The target is demethylmenaquinone methyltransferase from the Patescibacteria group.

Target sequence: MRGFVLKSGTELINPFKLLERVGIRQTWHVADLGCGSTGHFVLPAAQMVGPDGEVYAVDIRRDFLEHVAHTAKQEQFFNIKTVWSDMDVYGATRIPESSLDLCLLINNLFLSQNRPSLIREMARLTKPGGRVVIVEWKASATPIGPPVERRLSVEQSKVICQSPYFELLDEVDVGHSHYGLLYERTESPV

Starting minibinder sequence: MSEAYKLVLGVIDMRVIMFGRNRKDEELEVLSDEQLDEIIDLAVELLEKRGYDMSEFTEEEREKLKEFFKKIKDDYEAIRKQLKKEIAED

All structures and changes in binding described here are computed predictions, not measurements.

In the first trial, K71R appears to leave the modelled binder no better or worse at binding the target. Binder K71, in helix 3, rests against target H67, and arginine does the same. Both side chains are long and positively charged, which may make them interchangeable here. The starting design is retained.

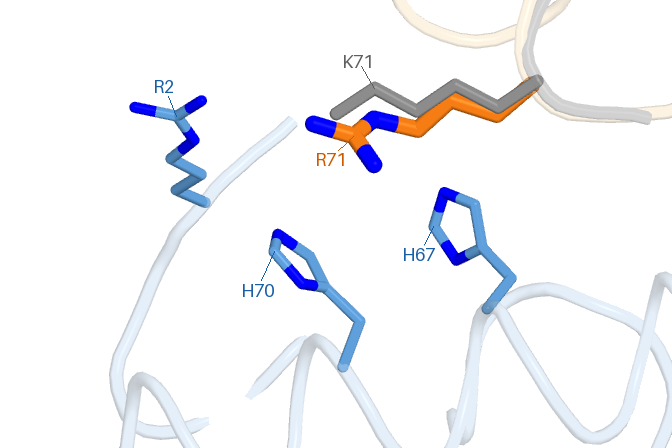
K71R near target R2, H67 and H70, with the old side chain in gray, the new one in orange and target residues in blue. Dashes in these pictures mark polar contacts in a single prediction; some don't hold up in repeat predictions, and the text doesn't count them.

Binding is next evaluated for K6E, which is predicted to neither help nor hurt. The substitution reverses a charge on binder helix 1, but neither lysine nor glutamate makes a lasting contact with the target in this design, which probably explains the tolerance. K6 stays.

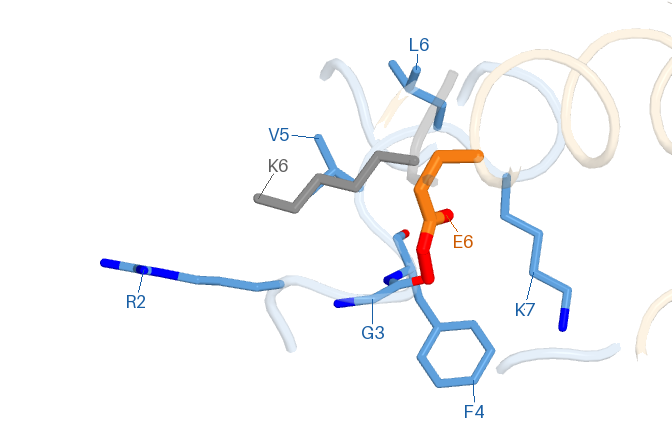
K6E beside the target stretch from R2 to K7.

The model predicts that L46R greatly weakens the interface. Binder L46, in helix 2, lies against P143 in a target loop, whereas the arginine variant cannot be placed on the target with confidence. Leucine suits the nonpolar proline ring, and a longer, charged side chain plausibly disrupts this contact or the binder's own packing. L46 is kept.

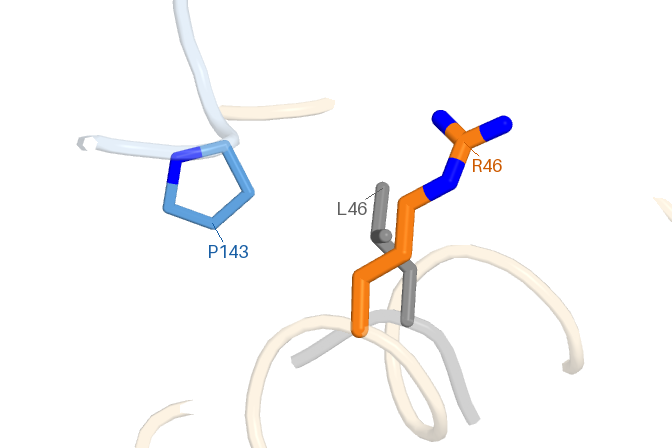
L46R overlaid on the earlier design's pose, with target P143.

The predicted effect of K73P is that binding gets weaker. K73 lies in a binder loop and hydrogen-bonds through its backbone to target R61 and D63. Proline makes no persistent target contact, and binder K71 also loses its contact with target H67. Proline lacks an amide hydrogen and restricts the backbone, so either property could contribute, as could the loss of the lysine side chain. The substitution is dropped.

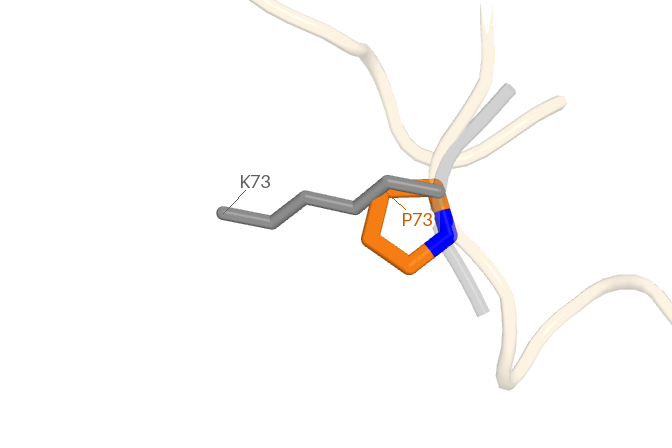
K73P with the old binder overlaid on the new pose and no target residue near enough to be drawn.

Per the model, L9Q probably does not alter affinity. Binder L9, in helix 1, contacts target S8, whereas glutamine only grazes target K7, and the pose shifts. Binder D13 gains contact with target L6 and a hydrogen bond to the K7 backbone, and binder M14 reaches target S8. Meanwhile, binder L7 and V16 part from target I144 and F64, respectively, and binder R15 loses its hydrogen bond to the I144 backbone. These gains and losses may offset one another. The starting design remains the best design so far.

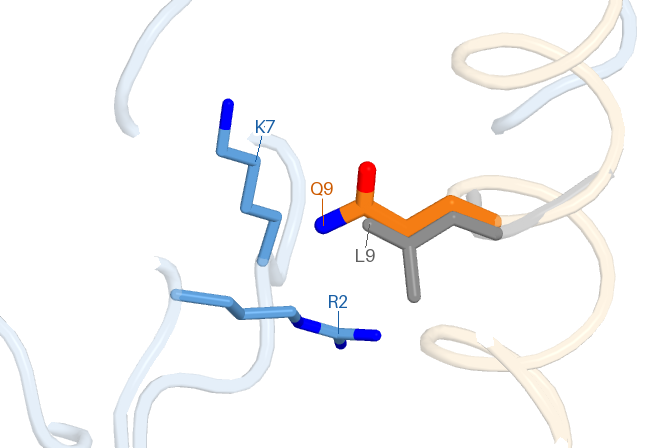
L9Q with the old binder overlaid on the new pose, near target R2 and K7.

For R50Y, the prediction is improved binding relative to the best design so far. Binder R50, in helix 2, touches target P143; tyrosine keeps that contact and extends it to A141. Binder K6 also comes to rest on target L6. A flat aromatic ring is a good partner for proline and alanine, and probably covers this nonpolar patch better than a flexible, charged side chain does. R50Y is carried forward.

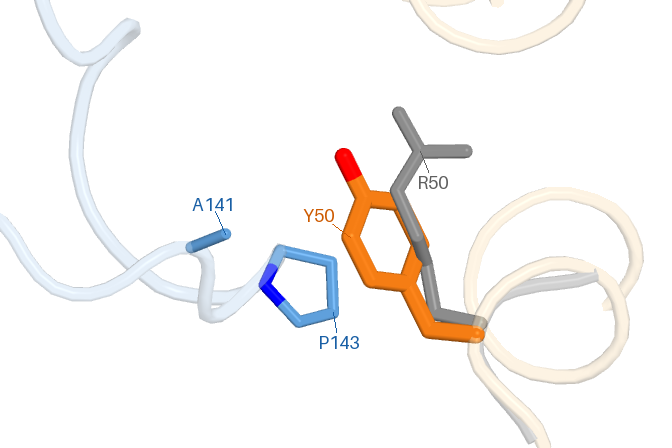
R50Y with target A141 and P143.

In this model, K73Q appears to leave the binder much worse at binding the target. Where binder K73 makes backbone hydrogen bonds to target R61 and D63, the variant has no reliable pose. Glutamine can offer the same backbone groups as lysine, so proline's unusual backbone cannot explain both losses at this position. The lysine side chain itself seems to matter, perhaps through its positive charge near target D63, although the contacts do not establish this. K73 is retained.

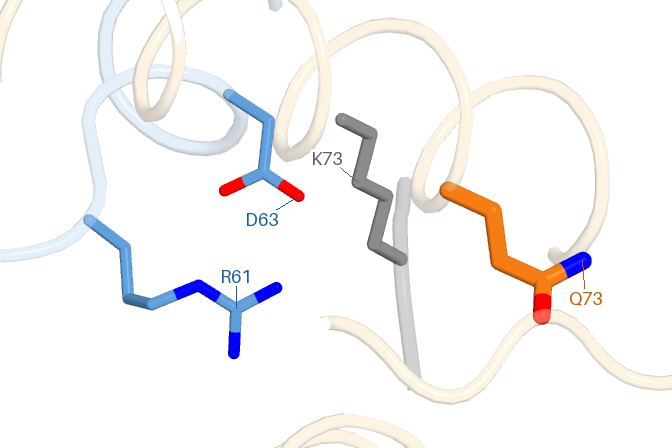
K73Q overlaid on the earlier design's pose, with target R61 and D63.

The next trial evaluates I72F, which helps predicted binding. Isoleucine at this binder loop position contacts D63 and F64 on a target helix. Phenylalanine keeps both and also reaches target S37 and H67, suggesting that the larger ring fills the space beside the aromatic F64 and H67 more completely. Elsewhere, binder M18 gains contact with target R150, and binder D74 forms a salt bridge with target R61. I72F joins R50Y in the best design so far.

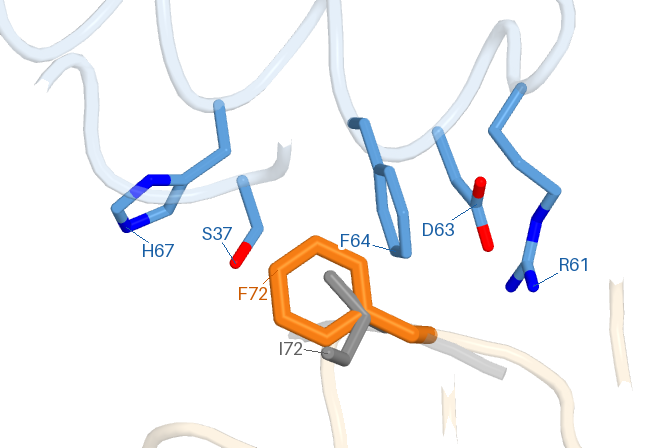
I72F among target S37, R61, D63, F64 and H67.

The expected effect of M14Q is that binding gets weaker. Binder M14, in helix 1, nestles against target F110, W137, G145 and P146. Glutamine holds on to G145 and P146 but loses the aromatic residues, while binder I17 separates from target F64 and binder M18 from target R150. Although similar in length to methionine, glutamine ends in a polar amide that probably suits this hydrophobic surface less well. M14 stays.

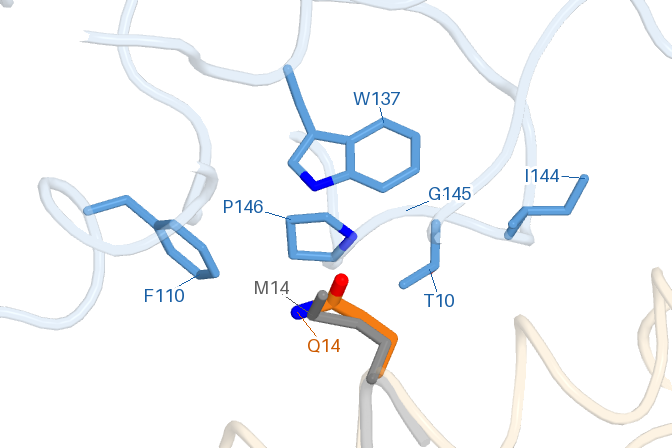
M14Q with target residues including F110, W137, G145 and P146.

According to the model, N22E probably lowers affinity. N22, in the binder loop after helix 1, hydrogen-bonds to target Q113. Glutamate instead forms a salt bridge with target R150, while binder M18 loses its contact with R150 and binder D74 its salt bridge to target R61. The new charge pair apparently does not make up for the interactions given up, and the substitution is set aside.

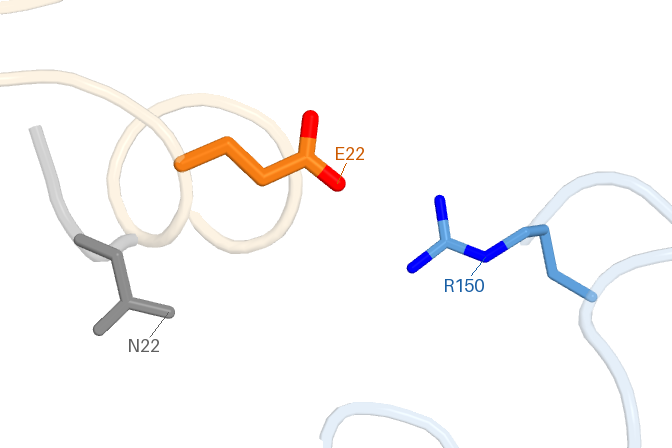
N22E with the old binder overlaid on the new pose, near target R150.

For M14S, computed binding is weakened relative to the best design so far. Serine still touches target G145 and P146 and adds a hydrogen bond to the I144 backbone, but lacks methionine's contacts with F110 and W137. Binder Q82 gains contact with target P147; however, binder V11 and R15 lose their interactions with target I144, and binder V16 leaves target F64. Serine and glutamine both forfeit the aromatic contacts, suggesting that this position needs nonpolar reach. M14 is again kept.

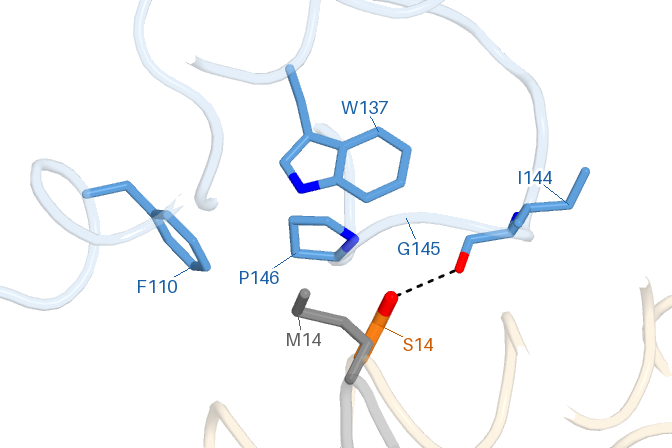
M14S with target F110, W137, I144, G145 and P146.

As modelled, R21H seems to make the binder neither better nor worse at binding. Binder R21, in helix 1, forms a salt bridge with target D88 and leans on L111. Histidine gives up the salt bridge but stays against L111 and hydrogen-bonds to its backbone, while binder L7 gains contact with target G9. The salt bridge thus appears replaceable when other interactions compensate. With no clear gain, R21 is retained.

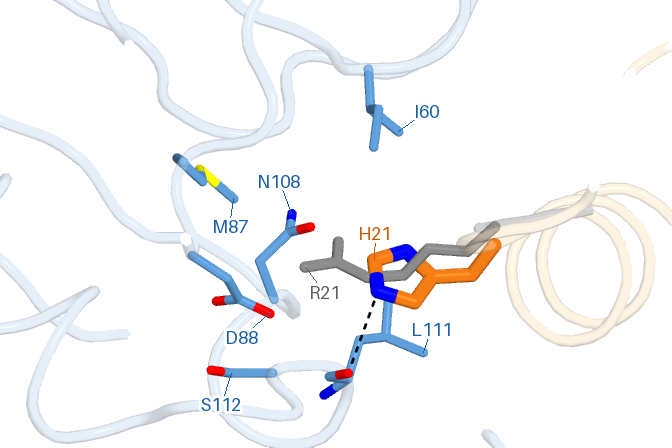
R21H with target residues including D88, N108, L111 and S112.

Evaluation of D53E indicates that it hurts predicted binding. Neither aspartate nor glutamate at this binder loop position contacts the target consistently, so the contacts do not explain the result. The charge is unchanged, and an effect of the extra methylene group on loop shape is only a possibility. D53 stays.

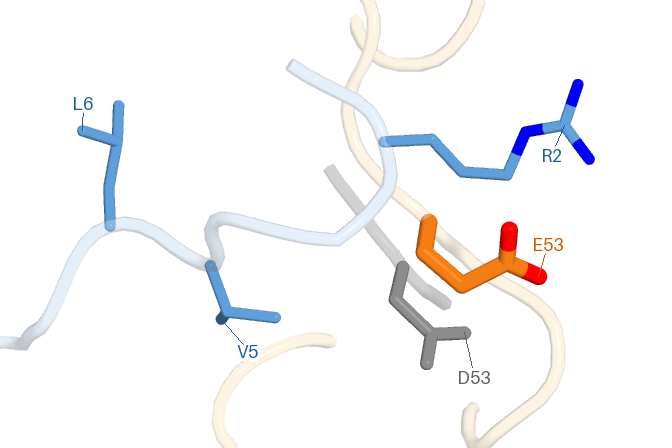
D53E near target R2, V5 and L6.

The predicted effect of N22L is that binding gets much weaker. Leucine cannot make the side-chain hydrogen bonds available to binder N22, and it loses the link to target Q113 without finding another stable contact. The salt bridge between binder D74 and target R61 also disappears. Together with N22E, this suggests that the loop favors a short, neutral, polar residue able to pair with Q113. N22 is kept.

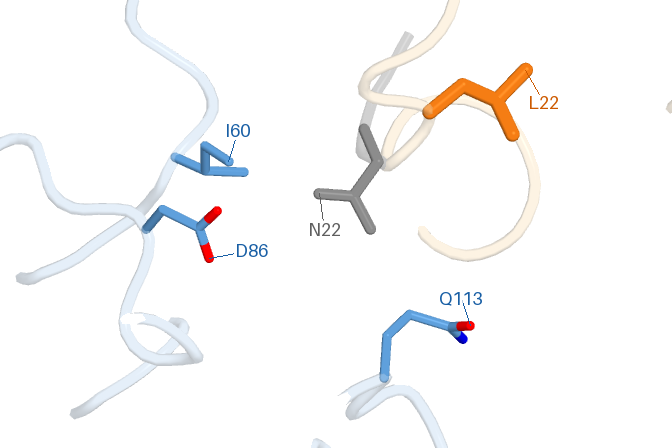
N22L with target I60, D86 and Q113.

Per the model, L9F probably boosts affinity. In the best design so far, binder L9 no longer has a consistent target contact, whereas phenylalanine reaches from helix 1 to T38 in a target loop. Since glutamine here made little difference in the starting design, the benefit plausibly comes from a large ring spanning the gap to the threonine. L9F is carried forward.

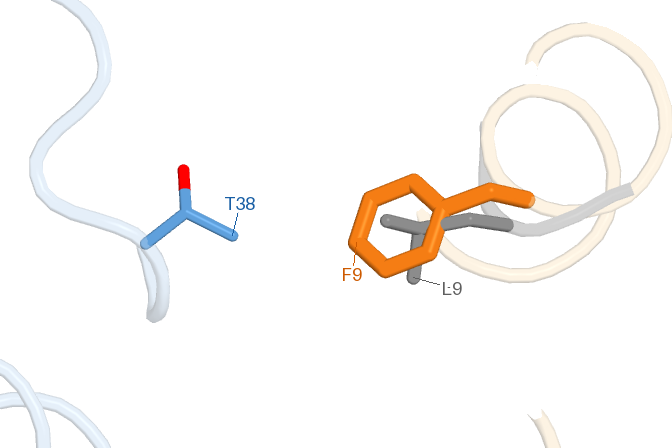
L9F with target T38.

The best design overall carries L9F+R50Y+I72F. It is predicted to bind far better than the starting design, and its interface is modelled with confidence.

Final sequence: MSEAYKLVFGVIDMRVIMFGRNRKDEELEVLSDEQLDEIIDLAVELLEKYGYDMSEFTEEEREKLKEFFKKFKDDYEAIRKQLKKEIAED

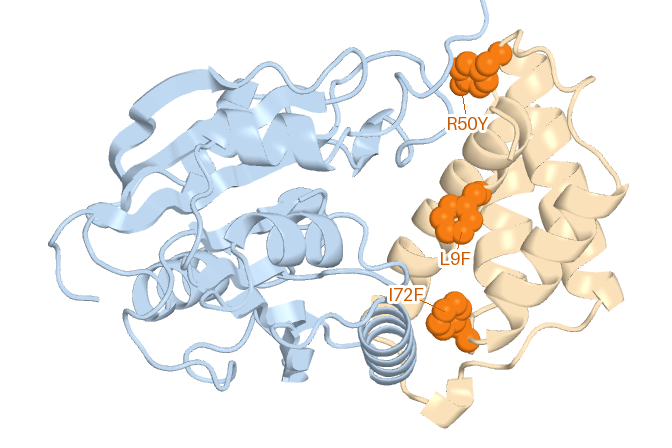
The final complex, with the target in pale blue, the binder in pale orange and the side chains of L9F+R50Y+I72F as orange spheres.

For this target, the predictions favor nonpolar coverage of two regions. The first is the target loop from A141 to P147, together with F110 and W137. Here binder position 14 needs a long nonpolar side chain such as methionine, supported by M18. Binder L7 and V11 meet target I144, binder L46, Y50 and Y52 gather around target P143, and binder R15 hydrogen-bonds to the loop's backbone. The second region comprises target S37, T38, F64 and H67, covered by binder F9, V16, I17, F68 and F72. Aromatic side chains are favored at binder positions 9, 50 and 72, where each reaches target surface that the residue it replaced did not.

Among the binder's polar residues, the predictions favor asparagine at 22 for its hydrogen bond to target Q113, lysine at 73 beside target R61 and D63, and, for unclear reasons, aspartate at 53. K6E, L9Q, R21H and K71R are tolerated in the designs where they were tried, without benefit. The binder changes to avoid are polar residues at 14, arginine at 46, glutamate or leucine at 22, glutamate at 53, and proline or glutamine at 73. A new hydrogen bond or salt bridge brings no predicted gain in these trials when it comes at the cost of existing contacts.